# Minibinder variants against a K Homology domain-containing protein

The target was a K Homology domain-containing protein.

Target sequence: MKIGKNRIAVIIGKNGETKKEIEESLGVQIVLDSESGDCEIKPVIGHPKYDPLTTFTAQKVVNAINRGFNPVKAMKLLDETFDIEVFNLYDLLGKSEKKIKRLKGRIIGRNGEMRKAIERYAESYVSVYGKTVSIISDYDNLQIARKAVNMLLSGMPHHSVLKFLENKYNDKKKEEFRKLYKPQF

Starting binder sequence: GKIFVFNEEDLADIEEIIRLFSTLILEGSTDPKLYERLFEVFERLFKRIEERIAKADTVDPVSAKVIRILKRAAEFFRKRSEFVQEMKSQ

In silico complex, binder last:
């Protein structure tokens, strides 16, 4: 795994606290070369937190930070009901730096309003960093956020994307309300 | 009673899934052959696990958690594969 030079210090954290927290929470050892950005994640067999997926979870957390999430958001991935999705805009849409910059601008929106709408209505965290768009949320919300990103990448008007997001949020809140309120006699 | 635990064959498949995750997600590969391989590994792993769980009395809590995560990952990659194909066809 290769860590961008700008993200190495964020992964390590003040006084190494971030790296230590990931290591202790998951029973792993993170070997990060601060000069090259080379990162290897090894399980600590016998650690109370170890399981066969320990390195998988640690890779997700480290990758989330590498893709522009702050550590607080990345640590949500310690909860098994949350996941991360990463889309490389270069691989998906082609090679033009101008096209990638334009699409990043569409996803962020004026004053960050589109990204904030996705985060609010899909109850997710969104990072637009480098050539990637990344999403952290629970599984159901990942589907909503992914669709919103797809609509934006396809060139749909922002008002259509916002209406989709609002409708899905309202439908989800109505369903959650029905599950909580069952009349009893 | 018999308690289900992962054997060496299961752990090897889990390691391959982790390597494929790194290539598909961390490196951003959209290679359809890698998705085909990933789903093949998931399918053989789940079939083998389900057969042995059916013969066991219980599944230990750590193994149960790992199985839940793997099943969620399989569904995540299935939906991601569909999304990648849709985006590339535009």
């Amino acid at each position: 795994m290769k860590i961008g030079k700008n993200r190495i210090a964020v992964i390590i954290g003040k006084n190494g606290e971030t790296k230590k927290e990931i290591e202790e929470s998951l029973g792993v050892q993170i070997v990060l070369d601060s000069e090259s950005g080379d990162c290897e994640i090894k399980p600590v067999i016998g650690h109370p937190k170890y399981d066969p997926l320990t390195t998988f979870t640690a890779q997700k957390v480290v990758n989330a930070i590498n893709r522009g999430f702050n550590p607080v958001k990345a640590m949500k991935l310690l909860d098994e009901t949350f996941d991360i999705e990463v889309f490389n805009l270069y691989d998906l849409l082609g090679k033009s730096e101008k096209k990638i910059k334009r699409l990043k601008g569409r996803i962020i929106g004026r004053n960050g309003e589109m990204r904030k709408a996705i985060e609010r209505y899909a109850e997710s965290y969104v990072s637009v960093y480098g050539k990637t768009v990344s999403i952290i949320s629970d599984y159901d919300n990942l589907q909503i956020a992914r669709k919103a990103v797809n609509m934006l990448l396809s060139g749909m008007p922002h008002h259509s994307v916002l209406k989709f997001l609002e409708n899905k949020y309202n439908d989800k809140k109505k369903e959650e309300f029905r599950k909580l309120y069952k009349p009893q006699f | 009673g018999k308690i289900f635990v992962f054997n060496e064959e299961d752990l090897a498949d889990i390691e391959e899934i982790i390597r494929l995750f790194s290539t598909l997600i961390l490196e951003g590969s959209t290679d359809p052959k890698l998705y085909e391989r990933l789903f093949e590994v998931f399918e053989r792993l789940f079939k083998r696990i389900e057969e042995r769980i059916a013969k066991a009395d219980t599944v230990d809590p750590v193994s149960a958690k790992v199985i839940r995560i793997l099943k969620r990952a399989a569904e995540f990659f299935r939906k991601r594969s569909e999304f990648v194909q849709e985006m590339k066809s535009q």

All structures and binding changes below were predicted by a computational model, not measured.

## 1. Val66Asn + Arg80Ile

Val66Asn + Arg80Ile ranked far worse than the starting binder, which served as the first template. In binder helix 3, Val66 had rested against target Asp51 and Leu53, while Arg80 had formed a salt bridge with target Glu85 and a hydrogen bond to the Val86 backbone. The variant could not be placed reliably on the target, so its contacts were unknown and neither mutation could be singled out.

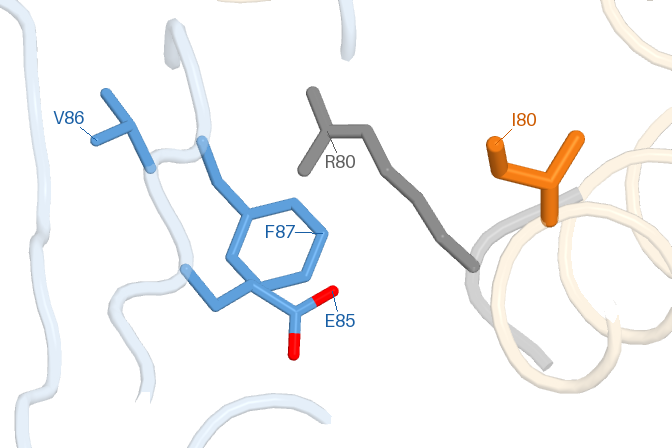
Arg80Ile, with the variant overlaid on the template's pose, showing the old side chain in gray, the new one in orange and target Glu85, Val86 and Phe87 in blue. Dashes in these pictures mark polar contacts in a single prediction; only those that persist from model to model count as bonds in the text.

## 2. Ile18Phe + Arg68Met

Ile18Phe + Arg68Met was computed to be strongly unfavorable. In binder helix 1, Phe18 kept isoleucine's contact with target Phe56 and also reached Leu53, which binder Leu70 no longer touched. Met68 gave up arginine's salt bridge with target Glu80. Crowding around Leu53, the missing charge or both may have been responsible.

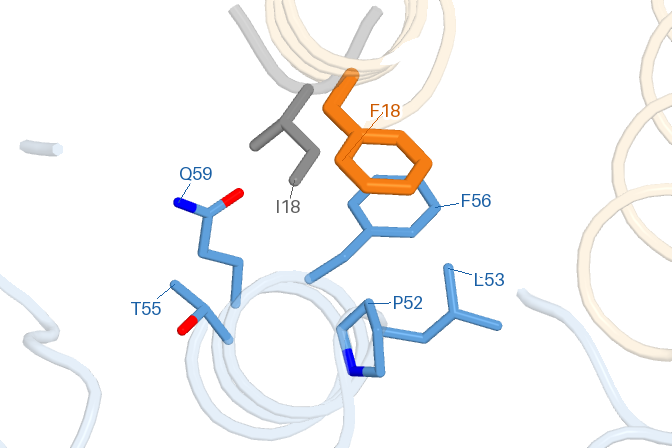
Ile18Phe beside target Pro52, Leu53 and Phe56.

## 3. Phe21Ala

Phe21Ala ranked better and became the template. The phenylalanine in binder helix 1 had lain against target Phe56 and Lys60, whereas alanine touched only Phe56. Elsewhere, binder Ile18 reached target Leu53, binder Ser22 hydrogen-bonded to target Gln59, and binder Arg72 met target Tyr139. Removing the bulky ring may have let neighboring residues settle closer.

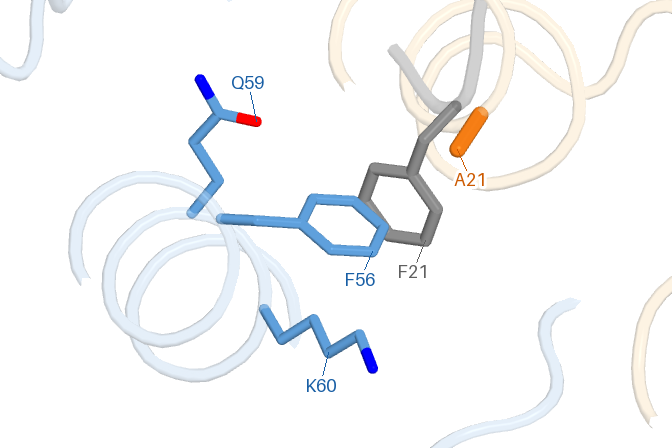
Phe21Ala with target Phe56, Gln59 and Lys60.

## 4. Phe6Asn + Glu27His

With Phe6Asn + Glu27His, the binder ranked worse than the Ala21 template. Phe6, in a binder loop, had only grazed target Pro52, and asparagine made no lasting contact. Binder Glu27 had brushed target Asn88 and Asp91, and histidine brushed just Asn88. Binder Ile18 lost target Leu53, but salt bridges appeared elsewhere, so the contacts offered no clear explanation.

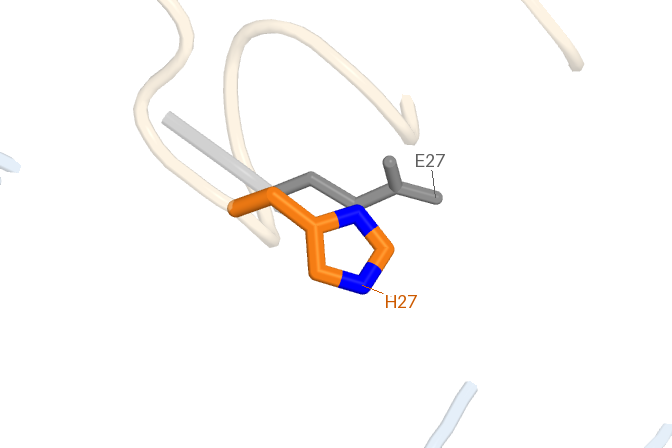
Glu27His, with no target residue near enough to be drawn.

## 5. Met87His

The single mutation Met87His was computed to be unfavorable. Near the end of binder helix 3, histidine preserved methionine's packing against target Asn150 and Leu153 and added a hydrogen bond to Asn150. However, binder Glu86 and Gln90 lost their hydrogen bonds to target Asn150 and Ser154, respectively. A flexible nonpolar chain may fit here more easily than a rigid polar ring.

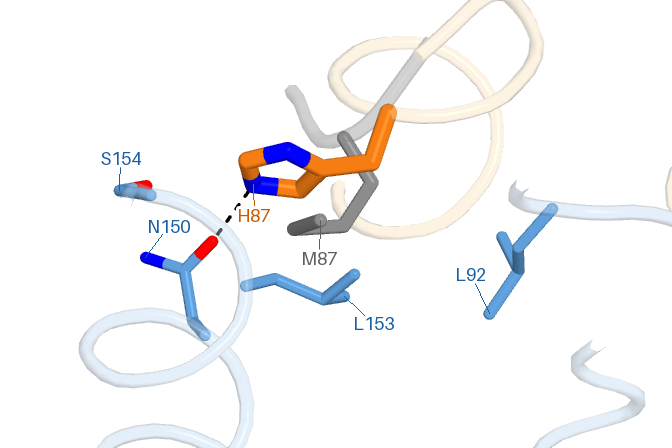
Met87His among target Leu92, Asn150, Leu153 and Ser154.

## 6. Arg80Tyr + Val84Tyr

Arg80Tyr + Val84Tyr ranked worse. Binder Tyr80 lay against target Glu85 and Arg146, but lacked arginine's salt bridge to Glu85 and hydrogen bond to the Val86 backbone. Binder Tyr84 reached target Leu92, where the template's valine had no persistent contact. The added aromatic packing apparently did not make up for the lost polar interactions, although the mutations were not separated.

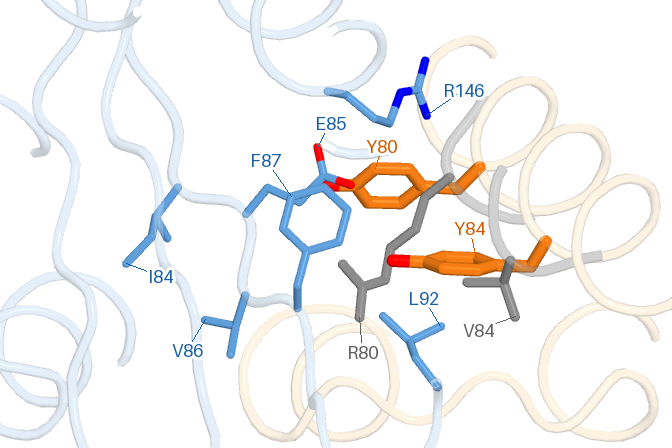
Arg80Tyr + Val84Tyr with target Glu85, Val86, Leu92 and Arg146.

## 7. Leu26Asn + Phe83Glu

The pair Leu26Asn + Phe83Glu ranked far worse. Binder Leu26 had touched target Gln59 and Asn63; asparagine lost Gln59 but hydrogen-bonded to Asn63 and, through the backbone, Arg67. Binder Phe83 had covered target Phe87, Arg146 and Asn150, while glutamate kept only Arg146, now with a salt bridge. The new polar bonds probably repaid too little of the lost nonpolar burial.

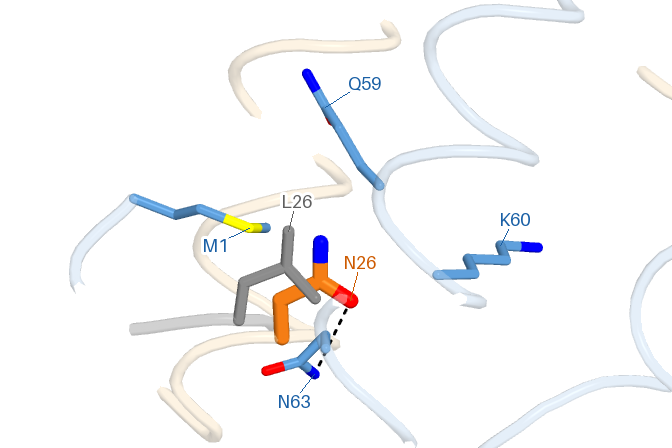
Leu26Asn near target Gln59, Lys60 and Asn63.

## 8. Val66Thr

Val66Thr was computed to be unfavorable. Threonine stayed on target Leu53 but lost valine's contact with Asp51. The two side chains are similar in shape, with a hydroxyl replacing a methyl, so the result suggested that this binder position prefers a fully nonpolar group.

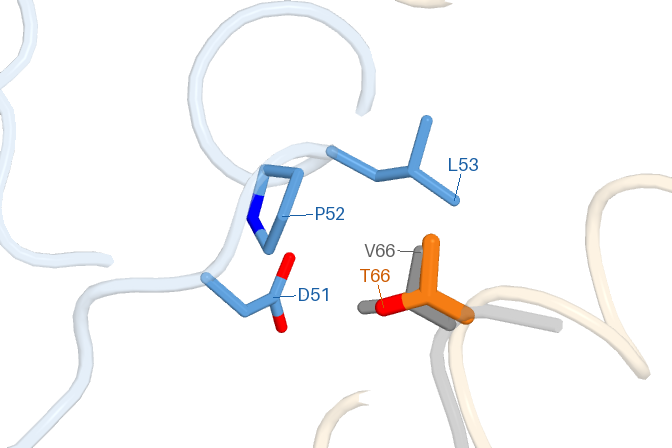
Val66Thr beside target Asp51, Pro52 and Leu53.

## 9. Leu11Glu + Ile69Arg

Leu11Glu + Ile69Arg ranked worse, leaving the Ala21 template in place. In binder helix 1, Glu11 lost leucine's hold on target Pro52. In helix 3, Arg69 kept isoleucine's contact with target Leu53 but not Glu80, and added a salt bridge to Asp51 and a hydrogen bond to Thr57. Placing charges around the nonpolar Pro52 and Leu53 may have cost more than these bonds returned.

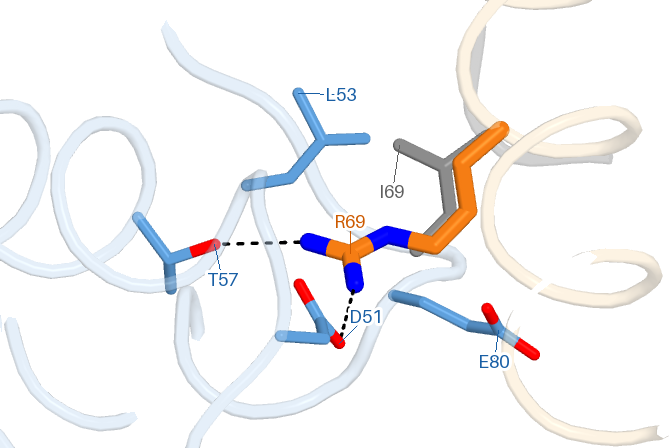
Ile69Arg with target Asp51, Leu53, Thr57 and Glu80.

## 10. Ile25Gln + Ala73Gln

Ile25Gln + Ala73Gln was computed to be favorable, and both mutations joined Ala21 in the template. Binder Ile25 had only skimmed target Glu85 and Val86, and binder Ala73 had no stable partner. Gln25 hydrogen-bonded to target Asp83 and the Ile84 backbone, and Gln73 to target Asp83 and Tyr139. Binder Leu26 also gained contact with target Phe56. The longer amides plausibly helped by reaching unused polar groups while sacrificing little packing.

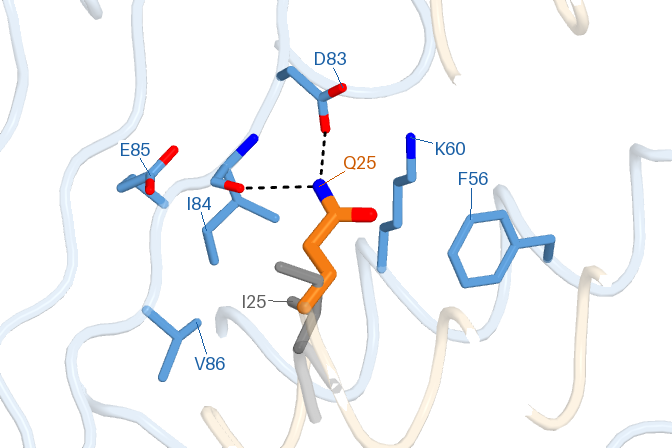
Ile25Gln with target Asp83, Ile84, Glu85 and Val86.

## 11. Val66His + Leu70Phe

Against the new template, Val66His + Leu70Phe ranked worse. Binder His66 retained target Asp51 and Leu53 and added a hydrogen bond to Asp51, while binder Phe70 touched Leu53 as leucine had. However, binder Ile14 and Ile18 lost target Pro52 and Leu53, respectively. Larger residues on helix 3 may have nudged helix 1 off this shared patch.

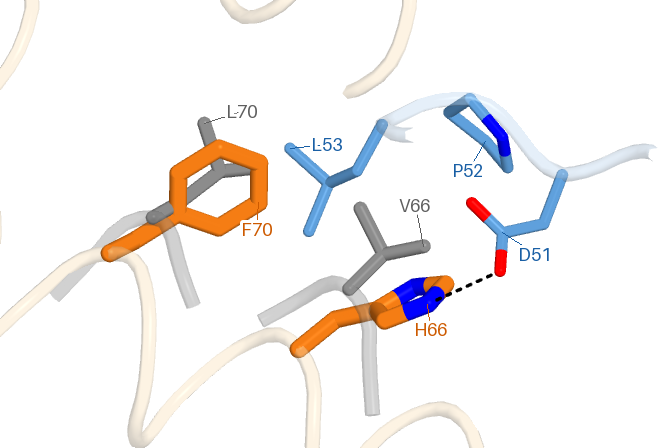
Val66His + Leu70Phe around target Asp51, Pro52 and Leu53.

## 12. Gln73Asp

Gln73Asp ranked about the same, and the template kept glutamine. Aspartate lost the hydrogen bonds to target Asp83 and Tyr139 and placed a negative charge near Asp83, so the contacts did not readily explain the tolerance. It hinted that binder Gln25 mattered more in variant 10, though Ile25Gln was never tried alone.

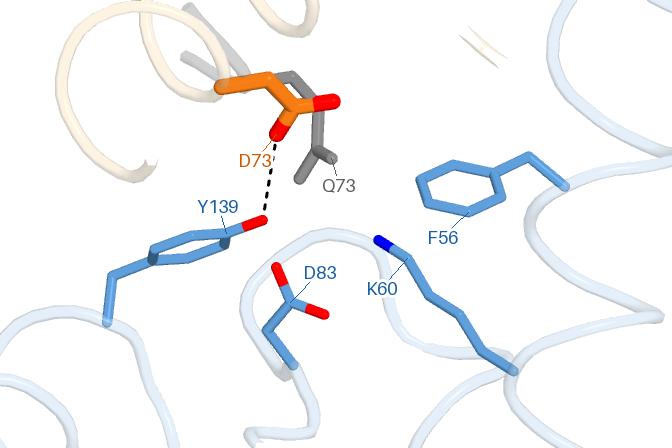
Gln73Asp near target Phe56, Lys60, Asp83 and Tyr139.

## 13. Ala21Ile + Gly28Asn

Ala21Ile + Gly28Asn was computed to be highly unfavorable. Binder Ile21 touched target Phe56 as alanine had, and loop residue Asn28 settled against target Asn88, which glycine had only brushed. Binder Gln25 lost its bond to target Asp83, and binder Leu26 came away from target Phe56 and Gln59. Bulk at position 21 would fit the lesson of Phe21Ala, but replacing a flexible glycine could also have strained the loop.

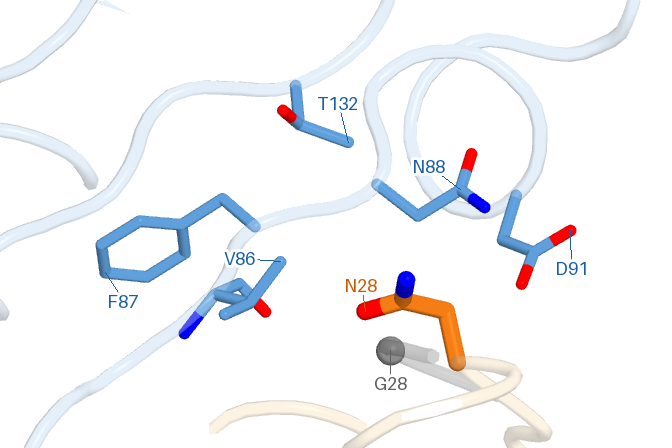
Gly28Asn with target Val86, Asn88 and Asp91.

## 14. Arg80Lys

Arg80Lys was computed to be roughly neutral and was not carried forward. Lysine preserved the salt bridge with target Glu85 and the hydrogen bond to the Val86 backbone, and also lay against Glu85 and Arg146. Together with the isoleucine and tyrosine variants, each of which carried a second mutation, this suggested that a long, positively charged donor mattered more than arginine itself.

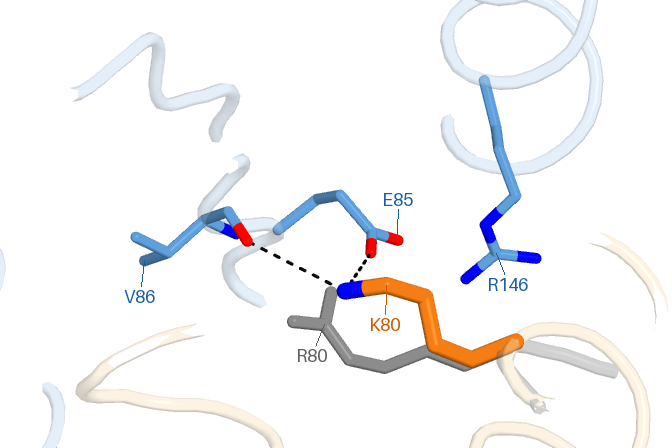
Arg80Lys with target Glu85, Val86 and Arg146.

## 15. Lys79Ser

Lys79Ser left the ranking essentially unchanged, so lysine stayed. On binder helix 3, lysine had leaned on target Gln143, whereas serine hydrogen-bonded to Gln143 and Arg146. Binder Phe76 lost target Asp83, and binder Glu86 lost its bond to target Asn150, so gains and losses may have canceled.

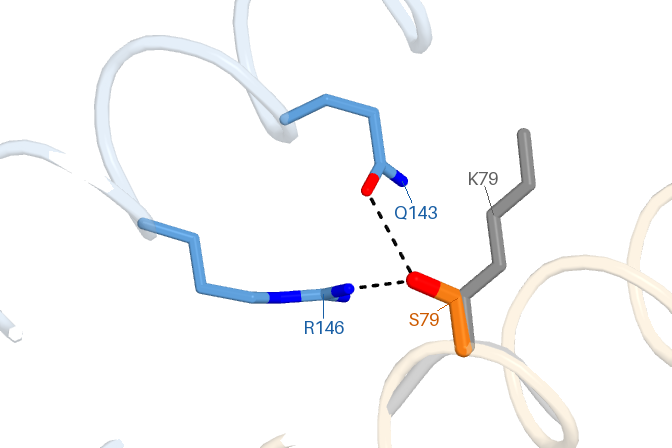
Lys79Ser beside target Gln143 and Arg146.

## The best design and what the predictions favor

The best design was variant 10, carrying Phe21Ala + Ile25Gln + Ala73Gln. It ranked far better than the start, and its interface was predicted with confidence.

Final binder sequence: GKIFVFNEEDLADIEEIIRLASTLQLEGSTDPKLYERLFEVFERLFKRIEERIAKADTVDPVSAKVIRILKRQAEFFRKRSEFVQEMKSQ

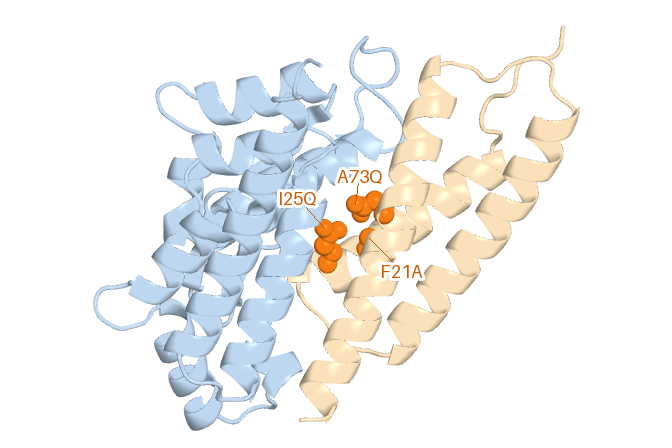
The final complex, with the target in pale blue, the binder in pale orange and the side chains from Phe21Ala + Ile25Gln + Ala73Gln as orange spheres.

The predictions favor aliphatic side chains at binder positions 11, 14, 18, 66, 69 and 70, covering target Pro52, Leu53 and Phe56. Variants that put polar, charged or aromatic residues there ranked worse, though only Val66Thr was tested alone. Along helix 1, they favor a small residue at 21 and, on evidence from paired mutations, glutamine at 25 for target Asp83 and Ile84, leucine at 26 and glycine in the loop at 28.

On helix 3, they favor arginine or lysine at 80 for target Glu85 and the Val86 backbone. Binder Phe83 and Met87 appear worth keeping for their packing around target Phe87, Leu92 and Leu153, while binder positions 73 and 79 tolerated the polar replacements tried. The changes to avoid are crowding the nonpolar patch and trading established packing for extra hydrogen bonds or salt bridges. New polar bonds accompanied better predicted binding where the replaced side chains had made little contact.